# Mutations in a minibinder against a Chloroflexota cyclase

## The starting design and its placement

The starting design was a helical minibinder of 91 residues, directed against a cyclase from Chloroflexota (possibly a single domain of it).

Target sequence: MNVKVIVSFEVEDWGHFKEKFDSFEPFRTEAGITANAHKQVGTANTVFIIGDAPSIEAFQAFSGSDAQAERMTSAGVKSAPNVVVLES

Starting design: NEEMDEEEKEEKEKKKKMRILWILHIELPILFILIEELLEEKPSEETKKLYKKFERIVEKFEKAKENGDLEELKKILKEARKLLEEVKKAQ

Folding the sequences together gives this model.
Amino acid sequence: MNVKVIVSFEVEDWGHFKEKFDSFEPFRTEAGITANAHKQVGTANTVFIIGDAPSIEAFQAFSGSDAQAERMTSAGVKSAPNVVVLES
Amino acid sequence: NEEMDEEEKEEKEKKKKMRILWILHIELPILFILIEELLEEKPSEETKKLYKKFERIVEKFEKAKENGDLEELKKILKEARKLLEEVKKAQ
Repeated sequence: MNVKVIVSFEVEDWGHFKEKFDSFEPFRTEAGITANAHKQVGTANTVFIIGDAPSIEAFQAFSGSDAQAERMTSAGVKSAPNVVVLES
Repeated sequence: NEEMDEEEKEEKEKKKKMRILWILHIELPILFILIEELLEEKPSEETKKLYKKFERIVEKFEKAKENGDLEELKKILKEARKLLEEVKKAQ
């Protein structure tokens, strides 16, 4: 079942994060995932990722992988994420 | 030089911790969703006991999340994976 996901966290620098996140798009495409990053209005560095995955299992396998954790950390994520999974 | 200086060690440790926190905060909520779905699918006297166990694990997670307690989060992951297998067997 397709799911919509919302992941939020703090980053060291929004501009740097956005640049790195966009550059990682091929890894998401390979996993069947699409997503966009948005900075929350009124904050300097609070980020919301809004995306779609083909299943909750696909989201877990991609987003919880060591490779994705390293990419997010290298992009400047500095807090634990909050995750919401929605019916699509 | 074969030894890293103190600043490099601290930075590597912070990045390692952040990667682990990322993984734990992605994986645990999803495991909880899967466990709860299975428990609600076929309720029984056996699954009532497992549901109480599940509720305690979720409570521990919320406390460990508030405290940023990495070692407790790792323990909770192991407990949640074990509970998922127990719930599958109870089906």

All structures and outcomes described here were computed, and none was verified by experiment.

The binder's first helix lay across a target surface formed by helices, loops and an adjoining strand. At one end, binder Lys15, Met18, Arg19 and Ile23 met the target between Asp66 and Ser79. In the middle, binder Trp22 sat among target Phe9, Ala69, Met72, Val77 and Pro81 and hydrogen-bonded to the Ser63 backbone. Binder His25 and Ile26 also touched target Pro81, while binder Ile30 and Ile33 reached target Ile56. Each step was built on, and compared with, the reference: the best design up to that point, initially the starting design.

## The first helix along target residues 56 to 73

In step 1, p.Lys15Arg/p.Arg19His/p.Ile30Leu appeared to impair predicted binding. Binder Arg15 only grazed target Thr73, on which lysine had rested. Binder His19 gained a hydrogen bond to target Asp66 but gave up Glu70 and Thr73, while binder Leu30 kept isoleucine's partners. The looser hold on Thr73 may have mattered, though no mutation was tested alone.

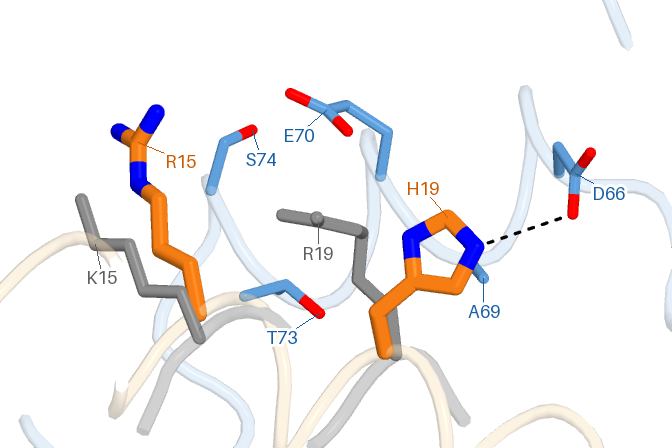
The p.Arg19His/p.Lys15Arg sites near target Asp66, Glu70 and Thr73, with old side chains gray, new ones orange and target residues blue. In every panel, a dashed line is a polar contact in that particular model; the text follows the consensus of the predictions, so the two can differ.

In step 2, predicted binding under p.Ile30Asp was severely impaired. Binder Ile30 had covered target Ile56, Phe59 and Gln60, whereas with aspartate the binder could not be placed reliably. Burying a carboxylate against this largely nonpolar patch would strip away its water with little compensation, which probably explains the result.

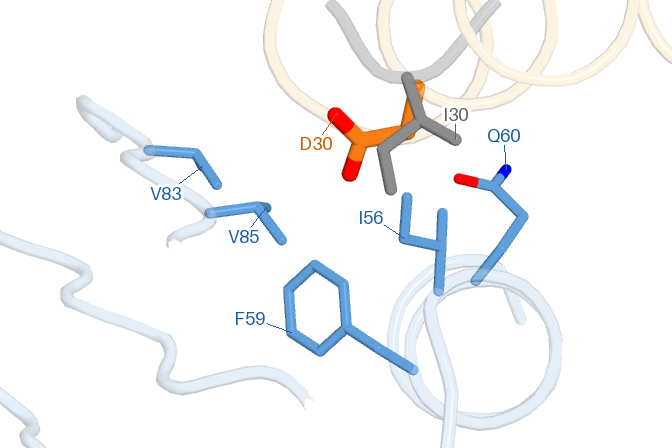
The p.Ile30Asp site beside target Ile56, Phe59 and Gln60.

Versus the reference, p.Ile26Tyr/p.Ile30Thr (step 3) was predicted to bind far worse. Binder Tyr26 reached target Val7 and Val83 and left Gly64, while binder Thr30 retained only target Phe59. Farther along, binder Lys15 lost target Thr73 and binder Met18 lost target Ser79. A bulky ring and a more polar neighbor may have unseated the helix, despite a new salt bridge from binder Arg19 to target Asp66.

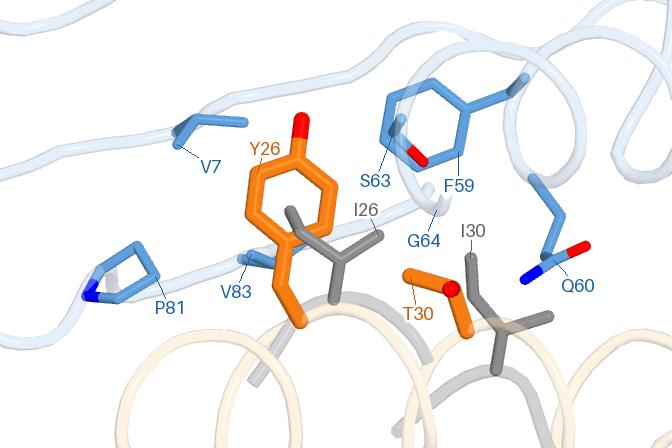
The p.Ile26Tyr/p.Ile30Thr sites with target Val7, Phe59, Gln60 and Val83.

Step 4 indicated that, if p.Glu27Asn were made, binding would probably be improved. Binder Glu27 had scarcely reached target Gln60. Asn27 hydrogen-bonded to it through both side chain and backbone, and also bonded to the target Gly64 backbone. A short, neutral amide can both donate and accept hydrogen bonds, which likely suited these partners. This design became the reference.

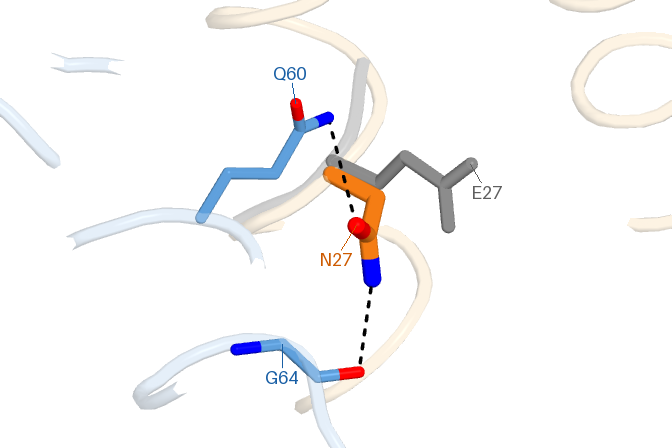
The p.Glu27Asn site with target Gln60 and Gly64.

## The central pocket and the face around target Gln60

In step 5, p.Arg19Lys/p.Trp22Phe/p.Ile30Tyr appeared to impair predicted binding greatly. Binder Phe22 kept tryptophan's nonpolar partners but, lacking the indole NH, lost the hydrogen bond to target Ser63. Binder Tyr30 traded target Phe59 for Glu57. Binder Lys19 left target Thr73 and formed salt bridges with Asp66 and Glu70, which apparently could not offset the other changes.

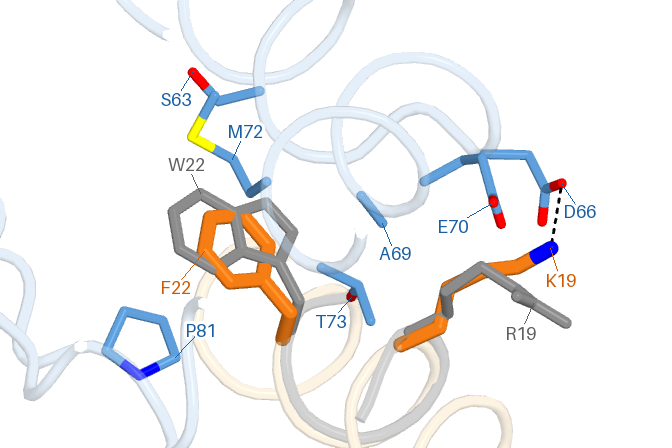
The p.Trp22Phe/p.Arg19Lys sites with target Ser63, Asp66, Glu70 and Met72.

In step 6, modelled binding under p.Lys15Leu/p.Leu21Ile/p.Ile30Asp was heavily impaired. Binder Asp30 touched only target Gln60, abandoning Ile56 and Phe59. Binder Leu15 nearly lost target Thr73, although binder Ile21 picked up target Ala80. Given its effect alone in step 2, the aspartate was the likeliest cause.

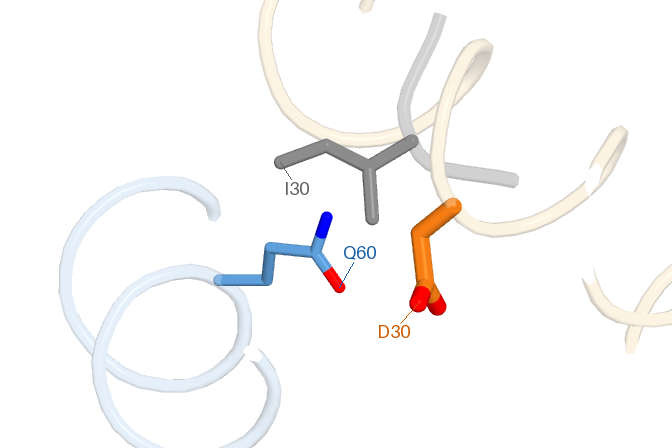
The p.Ile30Asp site beside target Gln60, with the old binder laid onto the new pose.

Against the reference, p.Lys14Met/p.Leu31Lys (step 7) was expected to bind much worse. Binder position 14 had no stable target contact with either residue, and position 31 only brushed target Gln60 before and after. These local contacts did not explain the outcome. The effect may have been indirect, since binder Asn27 lost its hydrogen bonds to target Gln60 and binder Met18 lost target Val77.

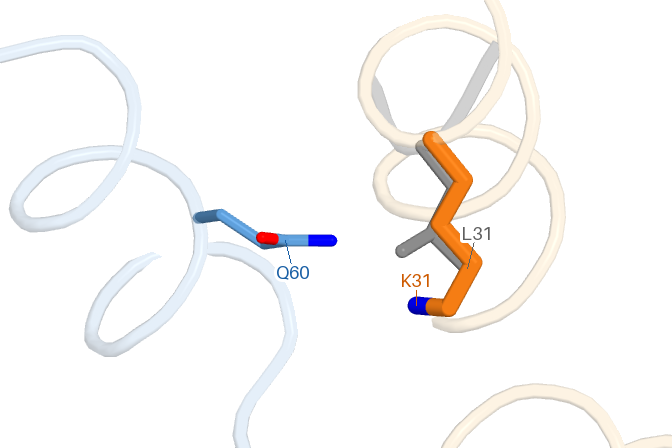
The p.Leu31Lys site near target Gln60.

Step 8 suggested that, with p.Arg19Ile/p.Trp22Phe/p.Ile26Met, binding would probably be compromised. Binder Ile19 kept arginine's partners, and binder Met26 extended to target Val7 and Phe59 while leaving Gly64. Binder Phe22 again lacked the bond to target Ser63, and binder Asn27 lost a hydrogen bond to target Gln60. The added nonpolar contact seemingly did not repay these polar losses.

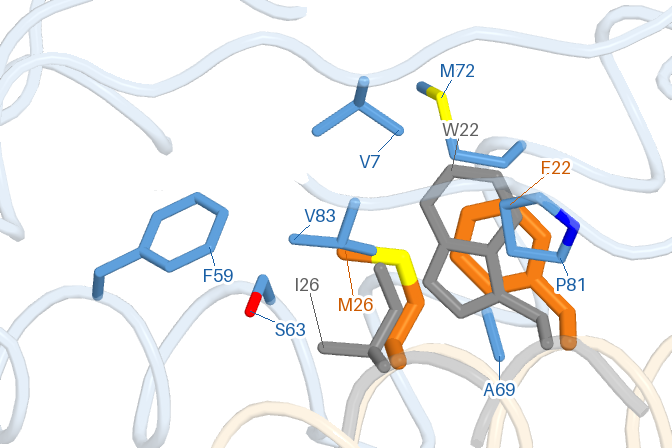
The p.Trp22Phe/p.Ile26Met sites with target Val7, Phe59, Ser63 and Pro81.

## The patch around target Ile56 and its polar border

In step 9, p.Ile30Ser/p.Ile33Met appeared to impair computed binding sharply. Binder Met33 kept target Ile56 and added Val85, but binder Ser30 held only target Gln60, leaving Ile56 and Phe59. The result fitted the earlier pattern of polar residues faring poorly at position 30, although methionine's share was not separated.

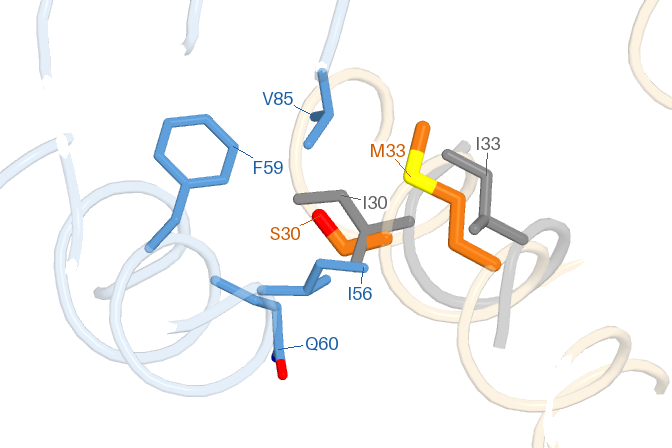
The p.Ile30Ser/p.Ile33Met sites with target Ile56, Phe59, Gln60 and Val85.

In step 10, predicted binding under p.Ile30Ala/p.Leu34Met was improved. Binder Ala30 gave up target Phe59 but still touched Ile56 and Gln60. Binder Met34 settled against target Ile56 and Glu57, which leucine had only skimmed. Binder Asn27 lost its backbone bond to target Gln60 but kept its other hydrogen bonds. A small nonpolar residue and a longer, flexible one a turn away may have fitted the surface as a pair. Both were carried into the new reference.

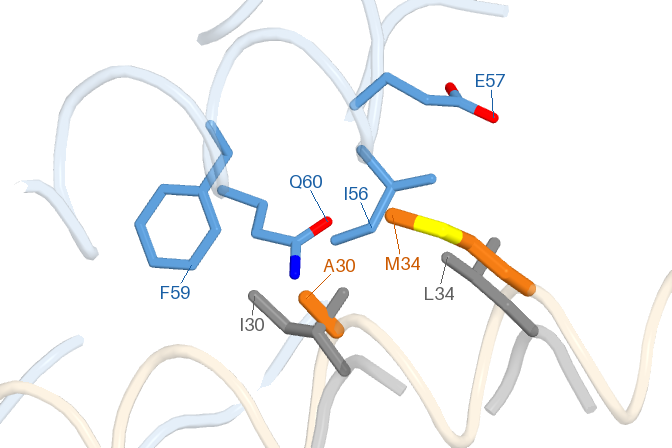
The p.Ile30Ala/p.Leu34Met sites with target Ile56, Glu57, Phe59 and Gln60.

Versus this reference, p.Asn27Asp (step 11) was modelled to bind far worse. Binder Asp27 kept the hydrogen bond to the target Gly64 backbone but lost the one to Gln60. Binder Met18 also lost target Lys78 and Ser79, while binder Arg19 gained a salt bridge to target Asp66. Aspartate has nearly asparagine's shape, so its charge or its missing hydrogen-bond donor was probably responsible, consistent with the earlier gain on replacing glutamate.

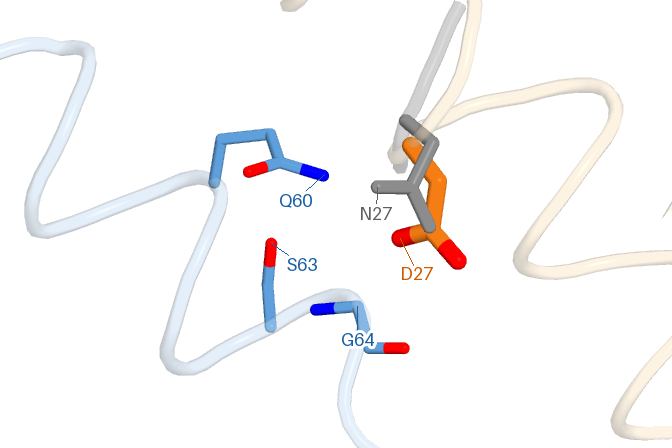
The p.Asn27Asp site with target Gln60, Ser63 and Gly64.

According to step 12, if p.Asn27Tyr/p.Ala30Met were made, binding would probably be compromised. Binder Met30 spread over target Ile56, Phe59, Gln60, Val83 and Val85, well beyond alanine's reach. Binder Tyr27 lay against target Gln60 and bonded to it through the backbone, but asparagine's bonds to Gln60 and Gly64 were gone. Broader packing apparently did not replace the amide.

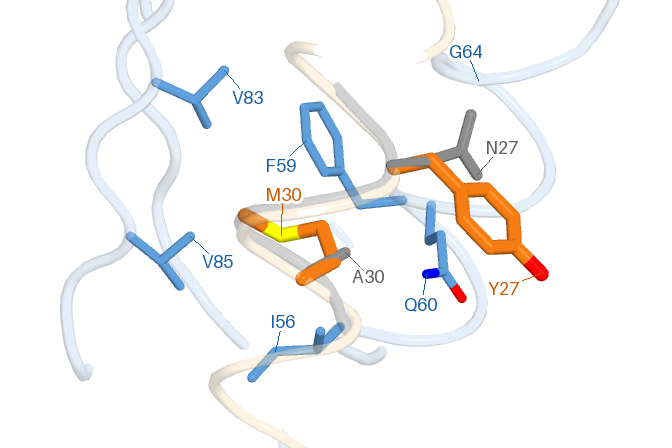
The p.Ala30Met/p.Asn27Tyr sites with target Ile56, Phe59, Gln60 and Gly64.

## The end of the interface near target Thr73

In step 13, p.Met18Ile appeared to have no real effect on predicted binding. Binder Ile18 met the same target residues as methionine: Thr73, Val77, Lys78 and Ser79. This spot seemed to accept either a flexible or a branched nonpolar side chain. The reference kept Met18.

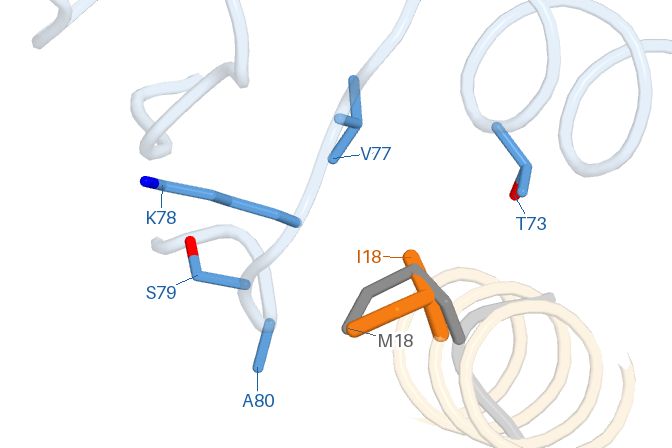
The p.Met18Ile site with target Thr73, Val77, Lys78 and Ser79.

In step 14, computed binding under p.Arg19Tyr/p.Pro29Leu was essentially preserved. Binder Tyr19 kept target Ala69 and Glu70, lost Thr73 and hydrogen-bonded to Asp66. Binder Leu29 added target Asn82 to proline's contact with Val83, while binder Ala30 lost target Ile56. Gains and losses may have cancelled, and neither mutation was retained.

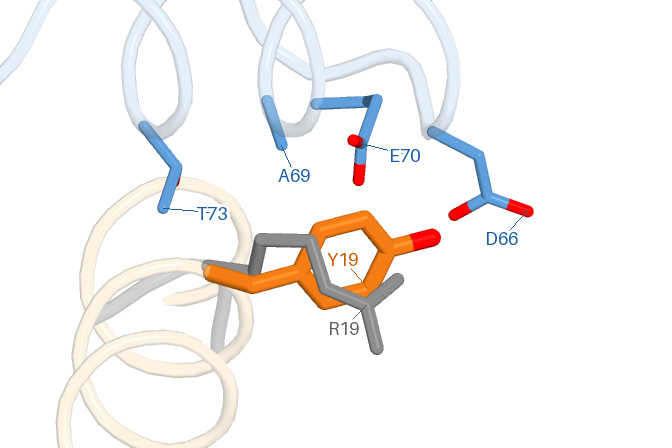
The p.Arg19Tyr site with target Asp66, Ala69, Glu70 and Thr73.

Compared with the reference, p.Lys15Arg/p.Arg19Tyr/p.Ile23His (step 15) was predicted to bind worse. Binder Tyr19 made the same contacts as in step 14, which pointed toward the other mutations. Binder Arg15 again scarcely met target Thr73. Binder His23 only skimmed target Gly64 and Asp66, whereas isoleucine had rested on Asp66 and Ala69. Either loss could have contributed.

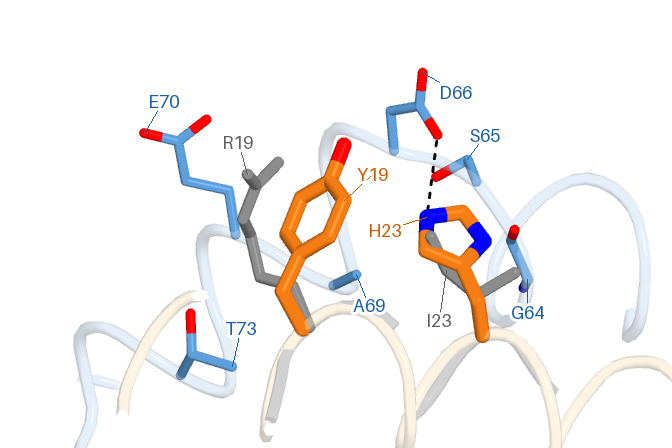
The p.Arg19Tyr/p.Ile23His sites with target Gly64, Asp66, Ala69 and Glu70.

Step 16 indicated that, with p.Glu11Leu/p.Leu21Met, binding would probably be unchanged. Binder Leu11 removed a negative charge near target Glu12 but made no lasting contact. Binder Met21, like leucine, stayed at the fringe of target Ala80 and Pro81. Both positions seemed too peripheral for these swaps to matter, and the reference stood.

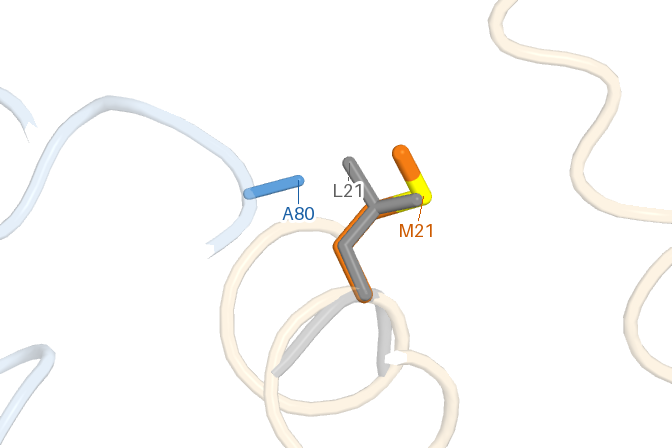
The p.Leu21Met site near target Ala80.

## The flanks at target Pro81, Val83 and Glu57

In step 17, p.His25Gly/p.Pro29Ala/p.Glu37Arg appeared to improve predicted binding. Binder Arg37 formed a salt bridge with target Glu57, where glutamate had merely brushed target Met1. Binder Gly25 surrendered most of histidine's contact with target Ala80 and Pro81, but binder Leu21 and Lys65 now met target Ala80, and binder Arg81 paired with target Asp66. Binder Ala29 kept proline's contact with target Val83 and restored a backbone NH to the helix. Charge pairing, reduced bulk and a more regular helix could each have helped, and all three mutations entered the reference together.

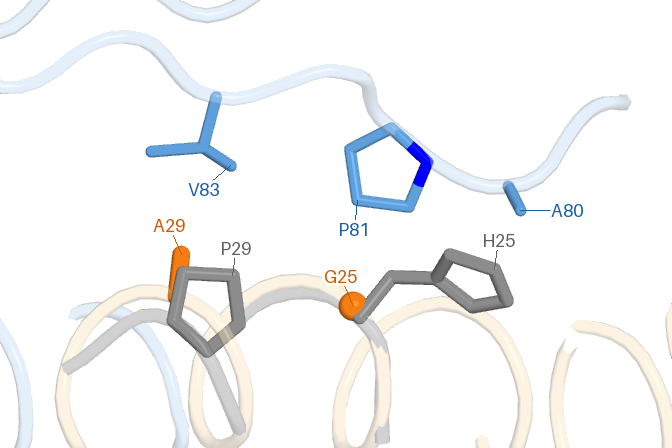
The p.His25Gly/p.Pro29Ala sites with target Ala80, Pro81 and Val83.

In step 18, modelled binding under p.Ile26Trp/p.Met34Asn/p.Gln91Tyr was greatly impaired. Binder Trp26 added target Val7 and Val83 to isoleucine's partners, but neighboring Asn27 lost its hydrogen bonds to target Gln60 and Gly64. Binder Asn34 lost methionine's hold on target Ile56, Glu57 and Gln60, and binder Tyr91 lost glutamine's faint contact with target Glu57. Crowding at position 26 and lost packing at 34 were both plausible causes.

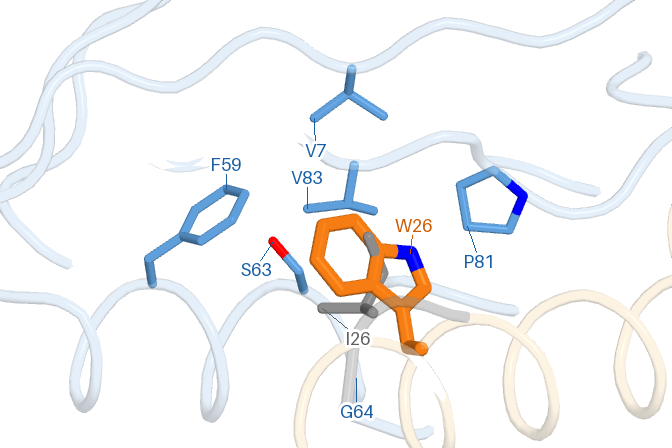
The p.Ile26Trp site with target Val7, Phe59, Gly64 and Val83.

## The resulting design

The best design was that of step 17, carrying p.His25Gly/p.Glu27Asn/p.Pro29Ala/p.Ile30Ala/p.Leu34Met/p.Glu37Arg. It was predicted to bind far better than the starting design, with a confidently modelled interface. Its second and third helices also took part, including binder Leu84 and Lys88 against target Gln60.

Final design: NEEMDEEEKEEKEKKKKMRILWILGINLAALFIMIERLLEEKPSEETKKLYKKFERIVEKFEKAKENGDLEELKKILKEARKLLEEVKKAQ

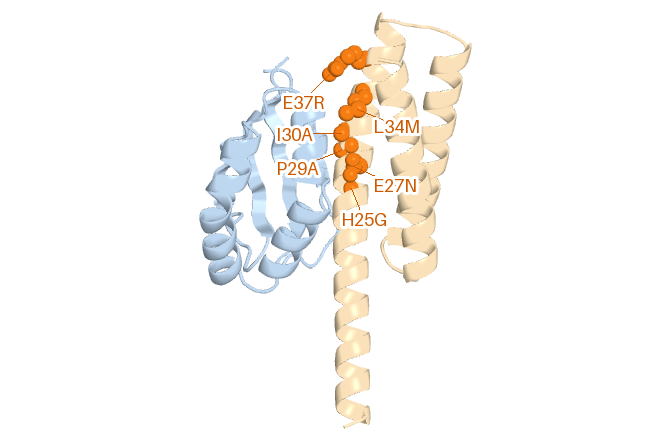
The whole final complex, with the target pale blue, the binder pale orange and side chains that differ from the start as orange spheres.

## What the target wants from a binder

At the center, the predictions favored binder Trp22, which filled the nonpolar pocket around target Phe9 and Met72 while bonding to the Ser63 backbone, with isoleucine at binder positions 23 and 26. Designs with phenylalanine at 22, histidine at 23, or methionine or an aromatic residue at 26 fared worse, although always alongside other mutations.

The clearest preferences were at binder positions 27 and 30. Position 27 favored the neutral amide of asparagine, bridging target Gln60 and Gly64, over either acidic residue. Position 30 favored a nonpolar side chain, with alanine sufficient when Met34 joined Ile33 on target Ile56. Aspartate there was severely unfavorable even alone, and every design with serine, threonine or tyrosine there was predicted to bind far worse.

Around the edges, the predictions favored methionine or isoleucine at binder position 18 and retention of Lys15 and Leu31. They also favored, as a set, small residues at 25 and 29 with Arg37 facing target Glu57. Positions 11, 19 and 21 appeared more tolerant. Extra packing or salt bridges were generally not favored when they came with loss of the hydrogen bonds made by binder Trp22 and Asn27.